The target is a cytidine deaminase from Alteromonadales, an enzyme that converts cytidine to uridine. The binding site combines a helix near its N-terminus with neighbouring strands and the loop between them.

Target sequence: MTLNLTAEHKMLLALATKAQKNAHAPYSNFHVGAAILDENAQHHACCNVENAAYPLGQCAEAGAISAMIAAGSKQIKQILIVSPNNNFCPPCGGCRQKIAEFANAETEVHMATKSGDIKTVKFTELLPLAFGFDKKD

Starting minibinder, 81 residues long: SRLLMRELEKVKNRYAVELAKFSSADEVLEIIELQMRFNQAIDRVADRLGVSSPEQKRQVKYIRYRMRRLLKAKVEELSNQ

Backbone model:
């Protein structure tokens, strides 16, 4: 029974769900929302934006990261991704690498279903040997 | 440093009063908006007082943490009604 959602889960899910409703996904009808908690205790959210040229689409995670960076923050403490159905939607490989640029050992990834079930993993479980250069400060 | 903490506490106390006014679990997005405005107000204080030292940065992080705990507690309270 998953009735004990944390306040943080509820806050991120609410933001991600709000963004999800605005997703531009006419080609797949797969509407995804994402919400980030950053190192400054600020929240950011976005949704996926498909393109007729499919490789040019942007995942919800990438949009939320762009919002975080535009606000002047540099680190993802937590990111929640909400699926349009009752299956958990982990980030795709490209999105994992995009998250990796701003993640650290403590970064948590929350995967939510449309019914509000949440699975949480450490980011390193999704991409344990991420490509990267020297750490930026 | 006592001046910085005093000014940060004033902002936190002002926003805590506003937070206390929420009465429904349906207001979670509005509570998050209040947090965003609080963080902006804290940024303005930090800029005005020239926060630069590690101690000053810890004080800013501490006040954000204090407010965040209040917000989470409010969300929990409203969710259990």
């Amino acid at each position: 029974m998953t009735l004990n959602l944390t306040a943080e889960h509820k806050m991120l899910l609410a933001l991600a769900t709000k963004a999800q409703k605005n997703a531009h996904a006419p080609y797949s009808n797969f509407h995804v929302g994402a919400a980030i908690l950053d190192e400054n205790a600020q929240h950011h959210a976005c949704c996926n934006v498909e393109n007729a040229a499919y490789p040019l689409g942007q995942c919800a995670e990438a949009g939320a990261i762009s919002a975080m960076i535009a606000a002047g923050s540099k680190q993802i403490k937590q990111i929640l991704i909400v699926s349009p159905n009752n299956n958990f939607c982990p980030p795709c490989g490209g999105c994992r690498q995009k998250i990796a640029e701003f993640a650290n050992a403590e970064t948590e990834v929350h995967m939510a279903t449309k019914s509000g079930d949440i699975k949480t993993v450490k980011f390193t479980e999704l991409l344990p040997l991420a490509f990267g250069f020297d750490k930026k400060d | 440093s006592r001046l910085l903490m005093r000014e940060l506490e004033k902002v936190k106390n002002r926003y805590a009063v506003e937070l206390a006014k929420f009465s429904s679990a349906d207001e979670v997005l509005e509570i998050i908006e209040l947090q965003m405005r609080f963080n902006q107000a804290i940024d303005r204080v930090a800029d005005r007082l020239g926060v630069s030292s590690p101690e000053q940065k810890r004080q800013v992080k501490y006040i954000r943490y204090r407010m965040r705990r209040l917000l989470k507690a409010k969300v929990e309270e409203l969710s259990n009604q």

The binder presents its second and third helices to this site. Its V28, L29, I32 and V75 lie against the target helix around M11, while its Q35, N39 and R64 meet the target's N40 to Q42. Each round compares one binder substitution with the parent sequence, meaning the best design so far. All structures and binding effects described here come from computation, not experiment.

## Round 1: V75D

V75D underperforms badly in silico and is dropped. The valine, on helix 3, rests against the target's A7, K10 and M11, whereas the aspartate variant cannot be placed reliably on the target. A likely reason is the cost of stripping water from a carboxylate to fit it into a largely nonpolar contact.

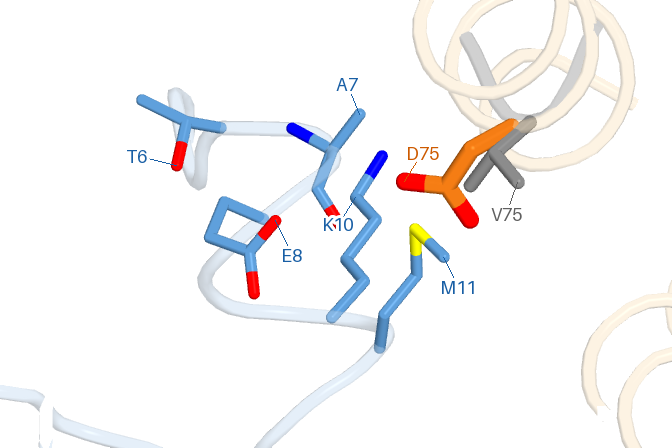
V75D laid onto the parent's pose, with the old side chain gray, the new one orange and target residues, including A7, K10 and M11, blue. Here and below, any dashes link polar atoms that lie close in one sampled model; the text goes by what most predictions agree on, which may be fewer bonds.

## Round 2: E9R

E9R is predicted to be harmless but no help, so the parent sequence stays. Neither side chain at this helix 1 position keeps contact with the target, which probably explains why reversing the charge matters so little.

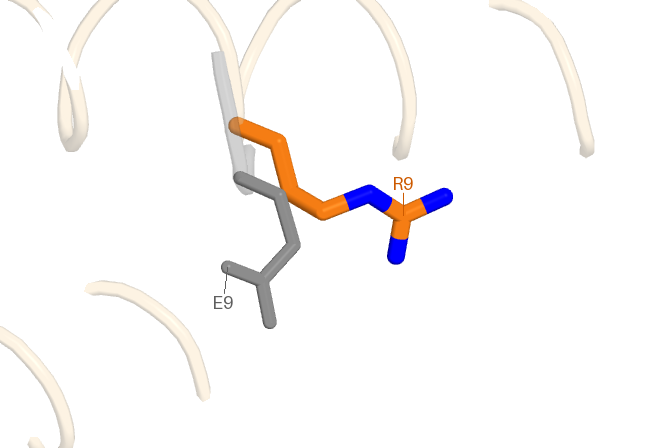
E9R, with no target residue near enough to be drawn.

## Round 3: R64S

R64S ranks level with the parent sequence and is not kept. Arginine on helix 3 leans on the target's loop residue N40, while serine finds no lasting partner. Binder N39 also loses touch with target Q42. These contacts appear dispensable here.

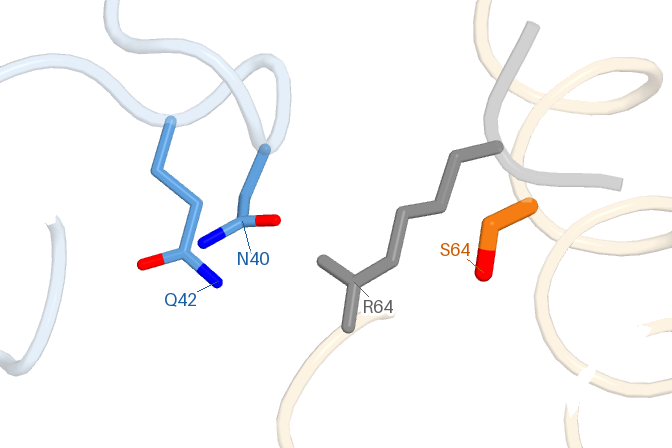
R64S beside target N40 and Q42.

## Round 4: N39E

The predicted effect of N39E is strongly negative, and asparagine stays. From helix 2, it hydrogen bonds to the backbone of target A41 and lies against Q42. With glutamate, no dependable binding arrangement emerges. Glutamate is longer, charged and unable to donate a side-chain hydrogen bond, any of which could suit this strand poorly.

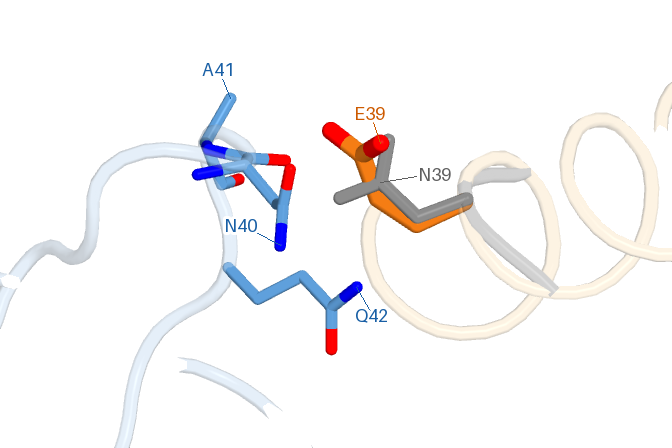
N39E overlaid on the parent's pose, near target N40, A41 and Q42.

## Round 5: S79D

S79D comes out even in the prediction and is set aside. Serine, near the end of helix 3, hydrogen bonds to target K10, and aspartate replaces that bond with a salt bridge. Meanwhile, binder N39 and R64 lose their packing against target Q42 and N40. Surface ion pairs compete with water, so this one may add little.

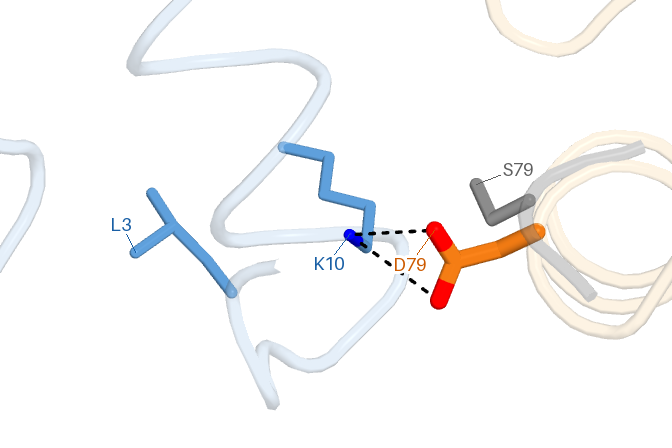
S79D with target L3 and K10.

## Round 6: Q35L

Q35L leaves the ranking about where it was, and the parent sequence stands. Glutamine on helix 2 hydrogen bonds to the backbone of target A41. Leucine cannot do so and only grazes target H43, although binder L71 gains contact with target M11. The glutamine's bond seems optional.

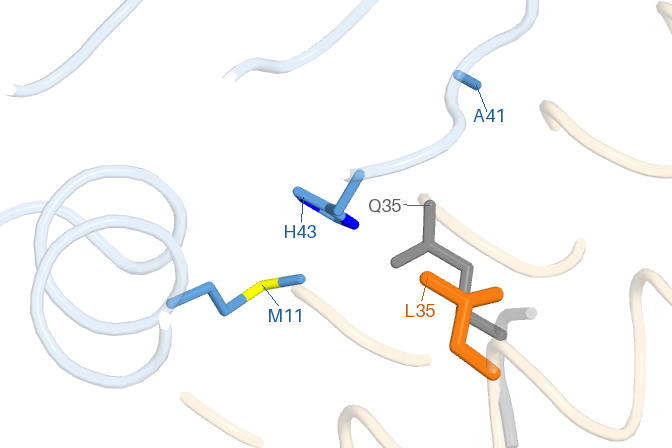
Q35L among target M11, A41 and H43.

## Round 7: R64T

R64T performs much like the parent sequence in silico and is not adopted. Like serine, threonine gives up the contact with target N40 and makes no stable replacement. Binder Q35 also loses its bond to target A41, again without evident cost.

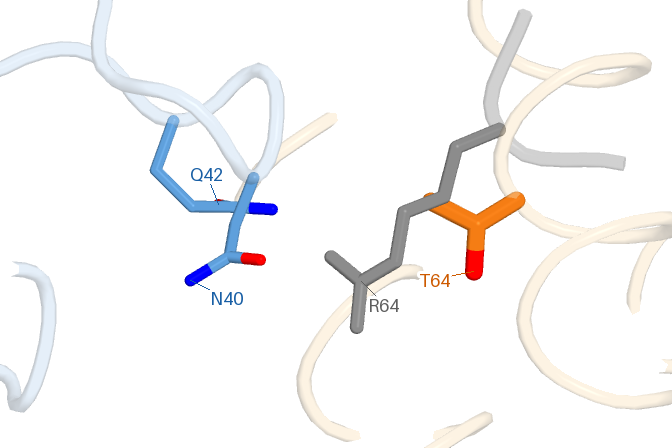
R64T near target N40 and Q42.

## Round 8: E76F

The predicted effect of E76F is neutral, so glutamate remains. From helix 3 it hydrogen bonds to the backbone of target A7, a residue that phenylalanine merely brushes. The bond from binder S79 to target K10 disappears too, suggesting that these peripheral polar contacts contribute little.

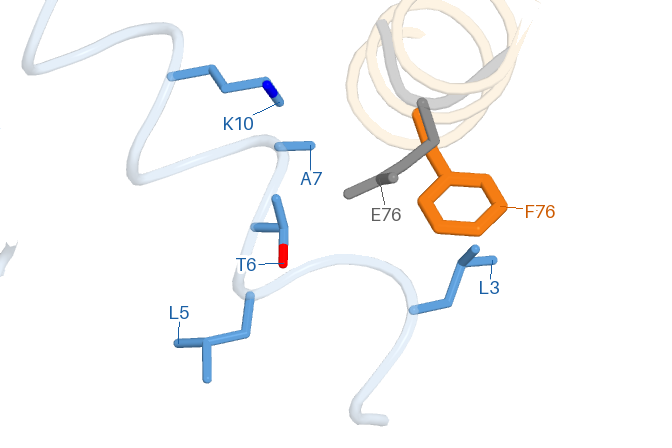
E76F alongside target T6, A7 and K10.

## Round 9: V28A

V28A falls far behind in the prediction and is discarded. Valine on helix 2 sits against target M11, and the alanine variant yields no trustworthy model of the complex. Removing two methyl groups plausibly leaves too little side chain to sustain this hydrophobic contact.

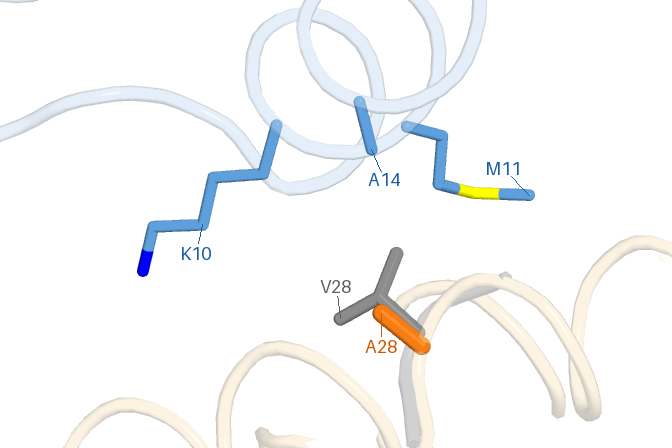
V28A placed on the parent's pose, with target K10, M11 and A14.

## Round 10: I32A

I32A outperforms the parent sequence in silico and is carried forward. Isoleucine on helix 2 touches target M11 and L15, and alanine still reaches both. Binder V28 now also meets target K10, and binder K61 bonds to the backbone of target E39, while binder S79 loses its packing against target K10. The smaller side chain may let the helices settle together more comfortably. Compare position 28, one turn away: the effect of trimming depends on the local fit.

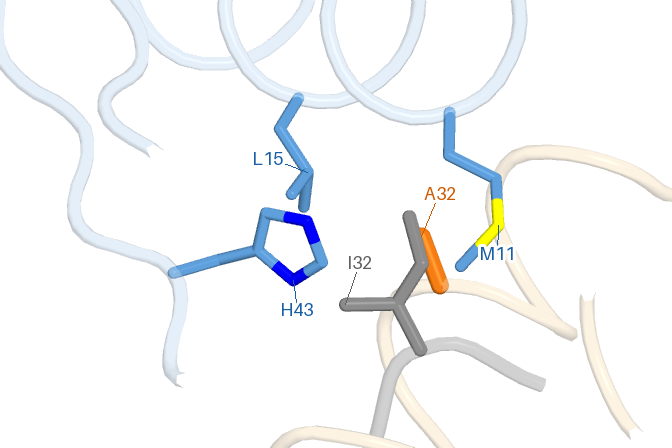
I32A facing target M11, L15 and H43.

## Round 11: R68H

R68H ranks far better and joins I32A in the parent sequence. Arginine on helix 3 forms a salt bridge with target E8 and contacts target L37. Histidine holds E8 through a hydrogen bond and lies against both L37 and A41 of the target. Its compact ring may suit a spot that is partly polar and partly hydrophobic.

The surroundings shift as well and may contribute. Binder R64 gains a hydrogen bond to target Q42 and binder L71 meets target M11, while binder N39 and K61 lose their bonds to the target backbone.

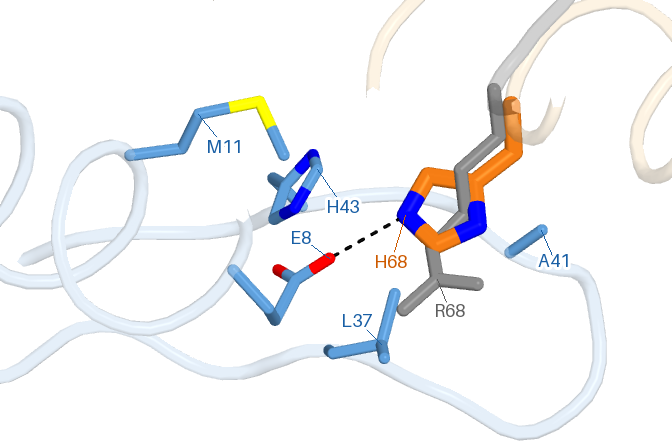
R68H with target E8, L37 and A41.

## Round 12: V28F

V28F makes no real difference to the prediction and is not retained. Valine touches target K10 and M11, while phenylalanine keeps only K10. Given the alanine result on an earlier parent sequence, this position seems to need some hydrophobic bulk without rewarding more.

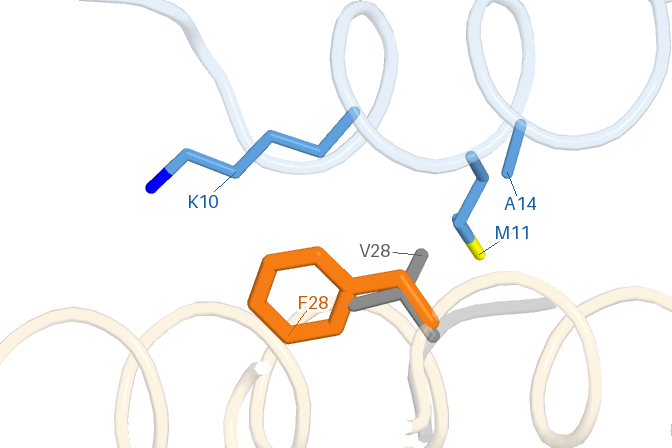
V28F next to target K10, M11 and A14.

## Round 13: L71A

L71A comes out far ahead in the prediction, making the parent sequence I32A+R68H+L71A. Both leucine and alanine contact target M11 from helix 3. Binder V75 regains contact with target K10, and binder Q35 loses a hydrogen bond to target H43. These small changes do not explain so large a gain, though relief of crowding around the methionine is one possibility.

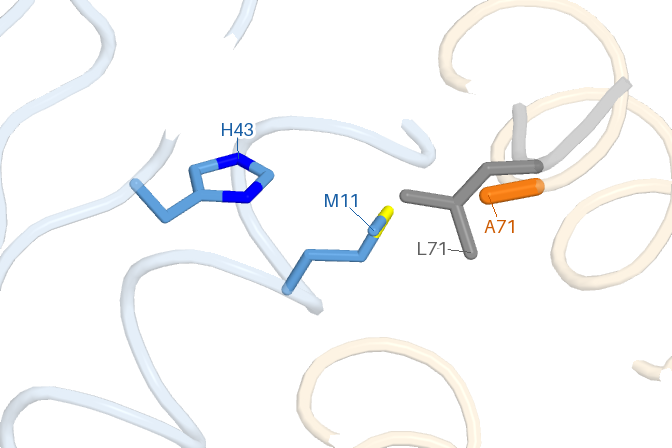
L71A beside target M11 and H43.

## Round 14: M36Q

M36Q ranks about the same, leaving the parent sequence unchanged. Methionine on helix 2 rests on target L15, whereas the more polar glutamine only skims L15 and H43 on the target. This hydrophobic contact is apparently a minor one.

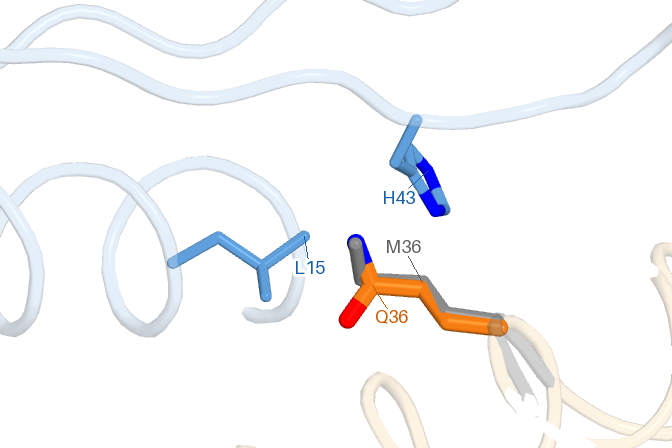
M36Q near target L15 and H43.

## Round 15: Q35V

Q35V is predicted to be neither helpful nor harmful and is left out. Valine gives up the hydrogen bond to the backbone of target A41 and has no persistent contact of its own. As with leucine, the interface seems to manage without the amide.

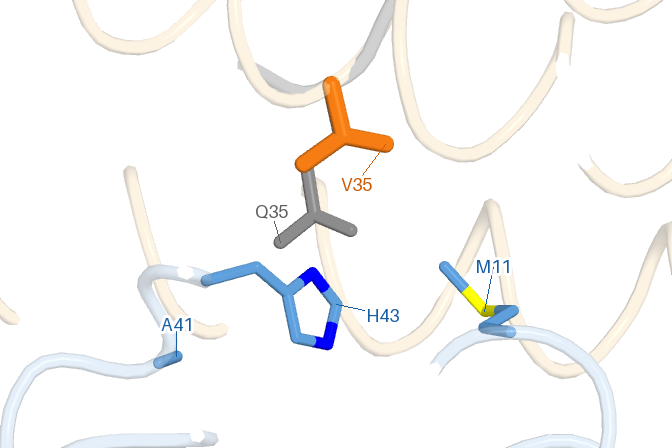
Q35V with target M11, A41 and H43.

## Round 16: A71V

A71V roughly ties with the parent sequence in silico, so alanine stays. Valine preserves the contact with target M11, although binder V75 slips away from target K10. Taken with round 13, this suggests room for a short side chain but a poorer fit for the longer leucine.

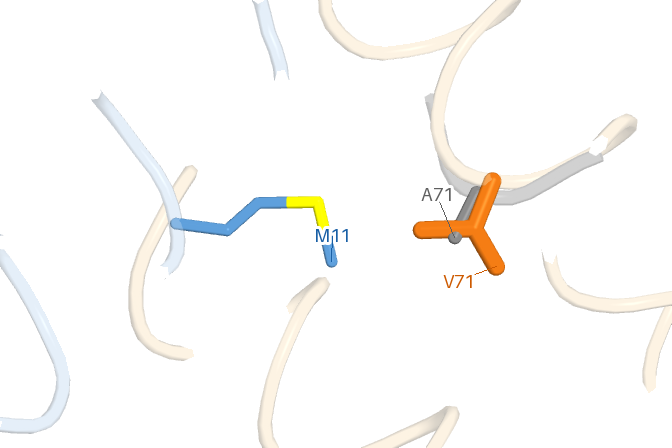
A71V next to target M11.

## Round 17: N39T

N39T ranks worse and is rejected. Threonine contacts target Q42 just as asparagine does, and binder M36 gains contact with target H43, but binder R64 loses its hydrogen bond to Q42. The branched side chain may disturb the polar arrangement around that target glutamine.

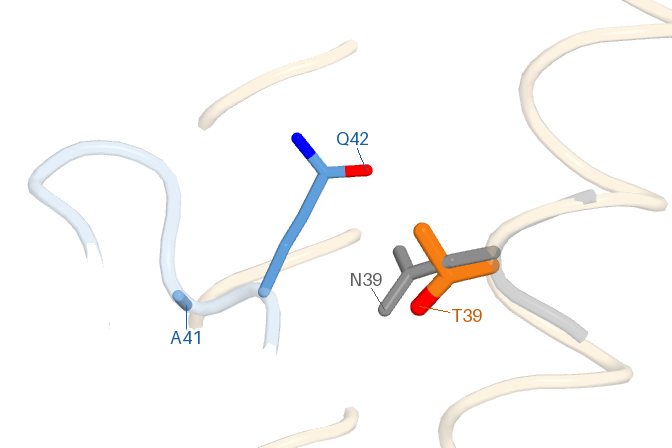
N39T beside target A41 and Q42.

## Round 18: N39Y

N39Y is predicted to be harmful, and the parent sequence keeps asparagine. Tyrosine maintains the contact with target Q42, and it also lies against target A41 and bonds to its backbone. However, binder R64 again loses its bond to target Q42, and binder A32 parts from target M11, which binder H68 now touches. The ring's local gains may come at the expense of the wider fit.

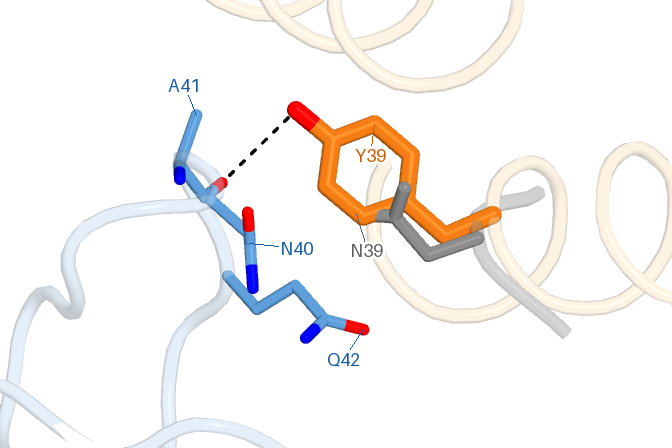
N39Y among target N40, A41 and Q42.

## The final design

The best design overall is I32A+R68H+L71A, which far outperforms the start in silico and has a confidently modelled interface.

Final sequence: SRLLMRELEKVKNRYAVELAKFSSADEVLEIAELQMRFNQAIDRVADRLGVSSPEQKRQVKYIRYRMHRLAKAKVEELSNQ

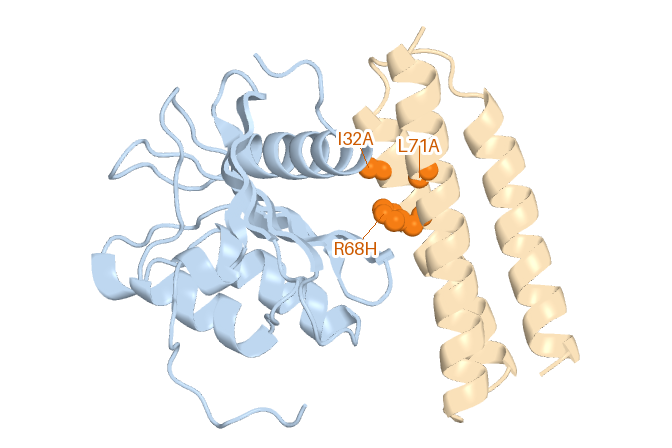
The whole final complex, with the target pale blue, the binder pale orange and the side chains changed by I32A+R68H+L71A as orange spheres.

## What this target wants from a binder

The predictions favor a closely fitted nonpolar surface over the target helix around M11 and L15. On the binder, that means alanine at 32, alanine or valine at 71, and more hydrophobic bulk than alanine at 28. Valine suits binder position 75, where aspartate is strongly disfavored. Binder L29 covers target A14, L15 and K18, and binder E33 pairs with K18, but neither position is varied here.

Toward the strands, the predictions favor histidine over arginine at binder position 68, between target E8, L37 and A41. At binder position 39, beside target Q42, they prefer asparagine to glutamate, threonine or tyrosine. Binder positions 35, 36, 64, 76 and 79 tolerate the substitutions tried without benefiting from them. The choices to avoid, on this computed evidence, are acidic side chains at 39 or 75, too little bulk at 28, and the larger isoleucine at 32 or leucine at 71.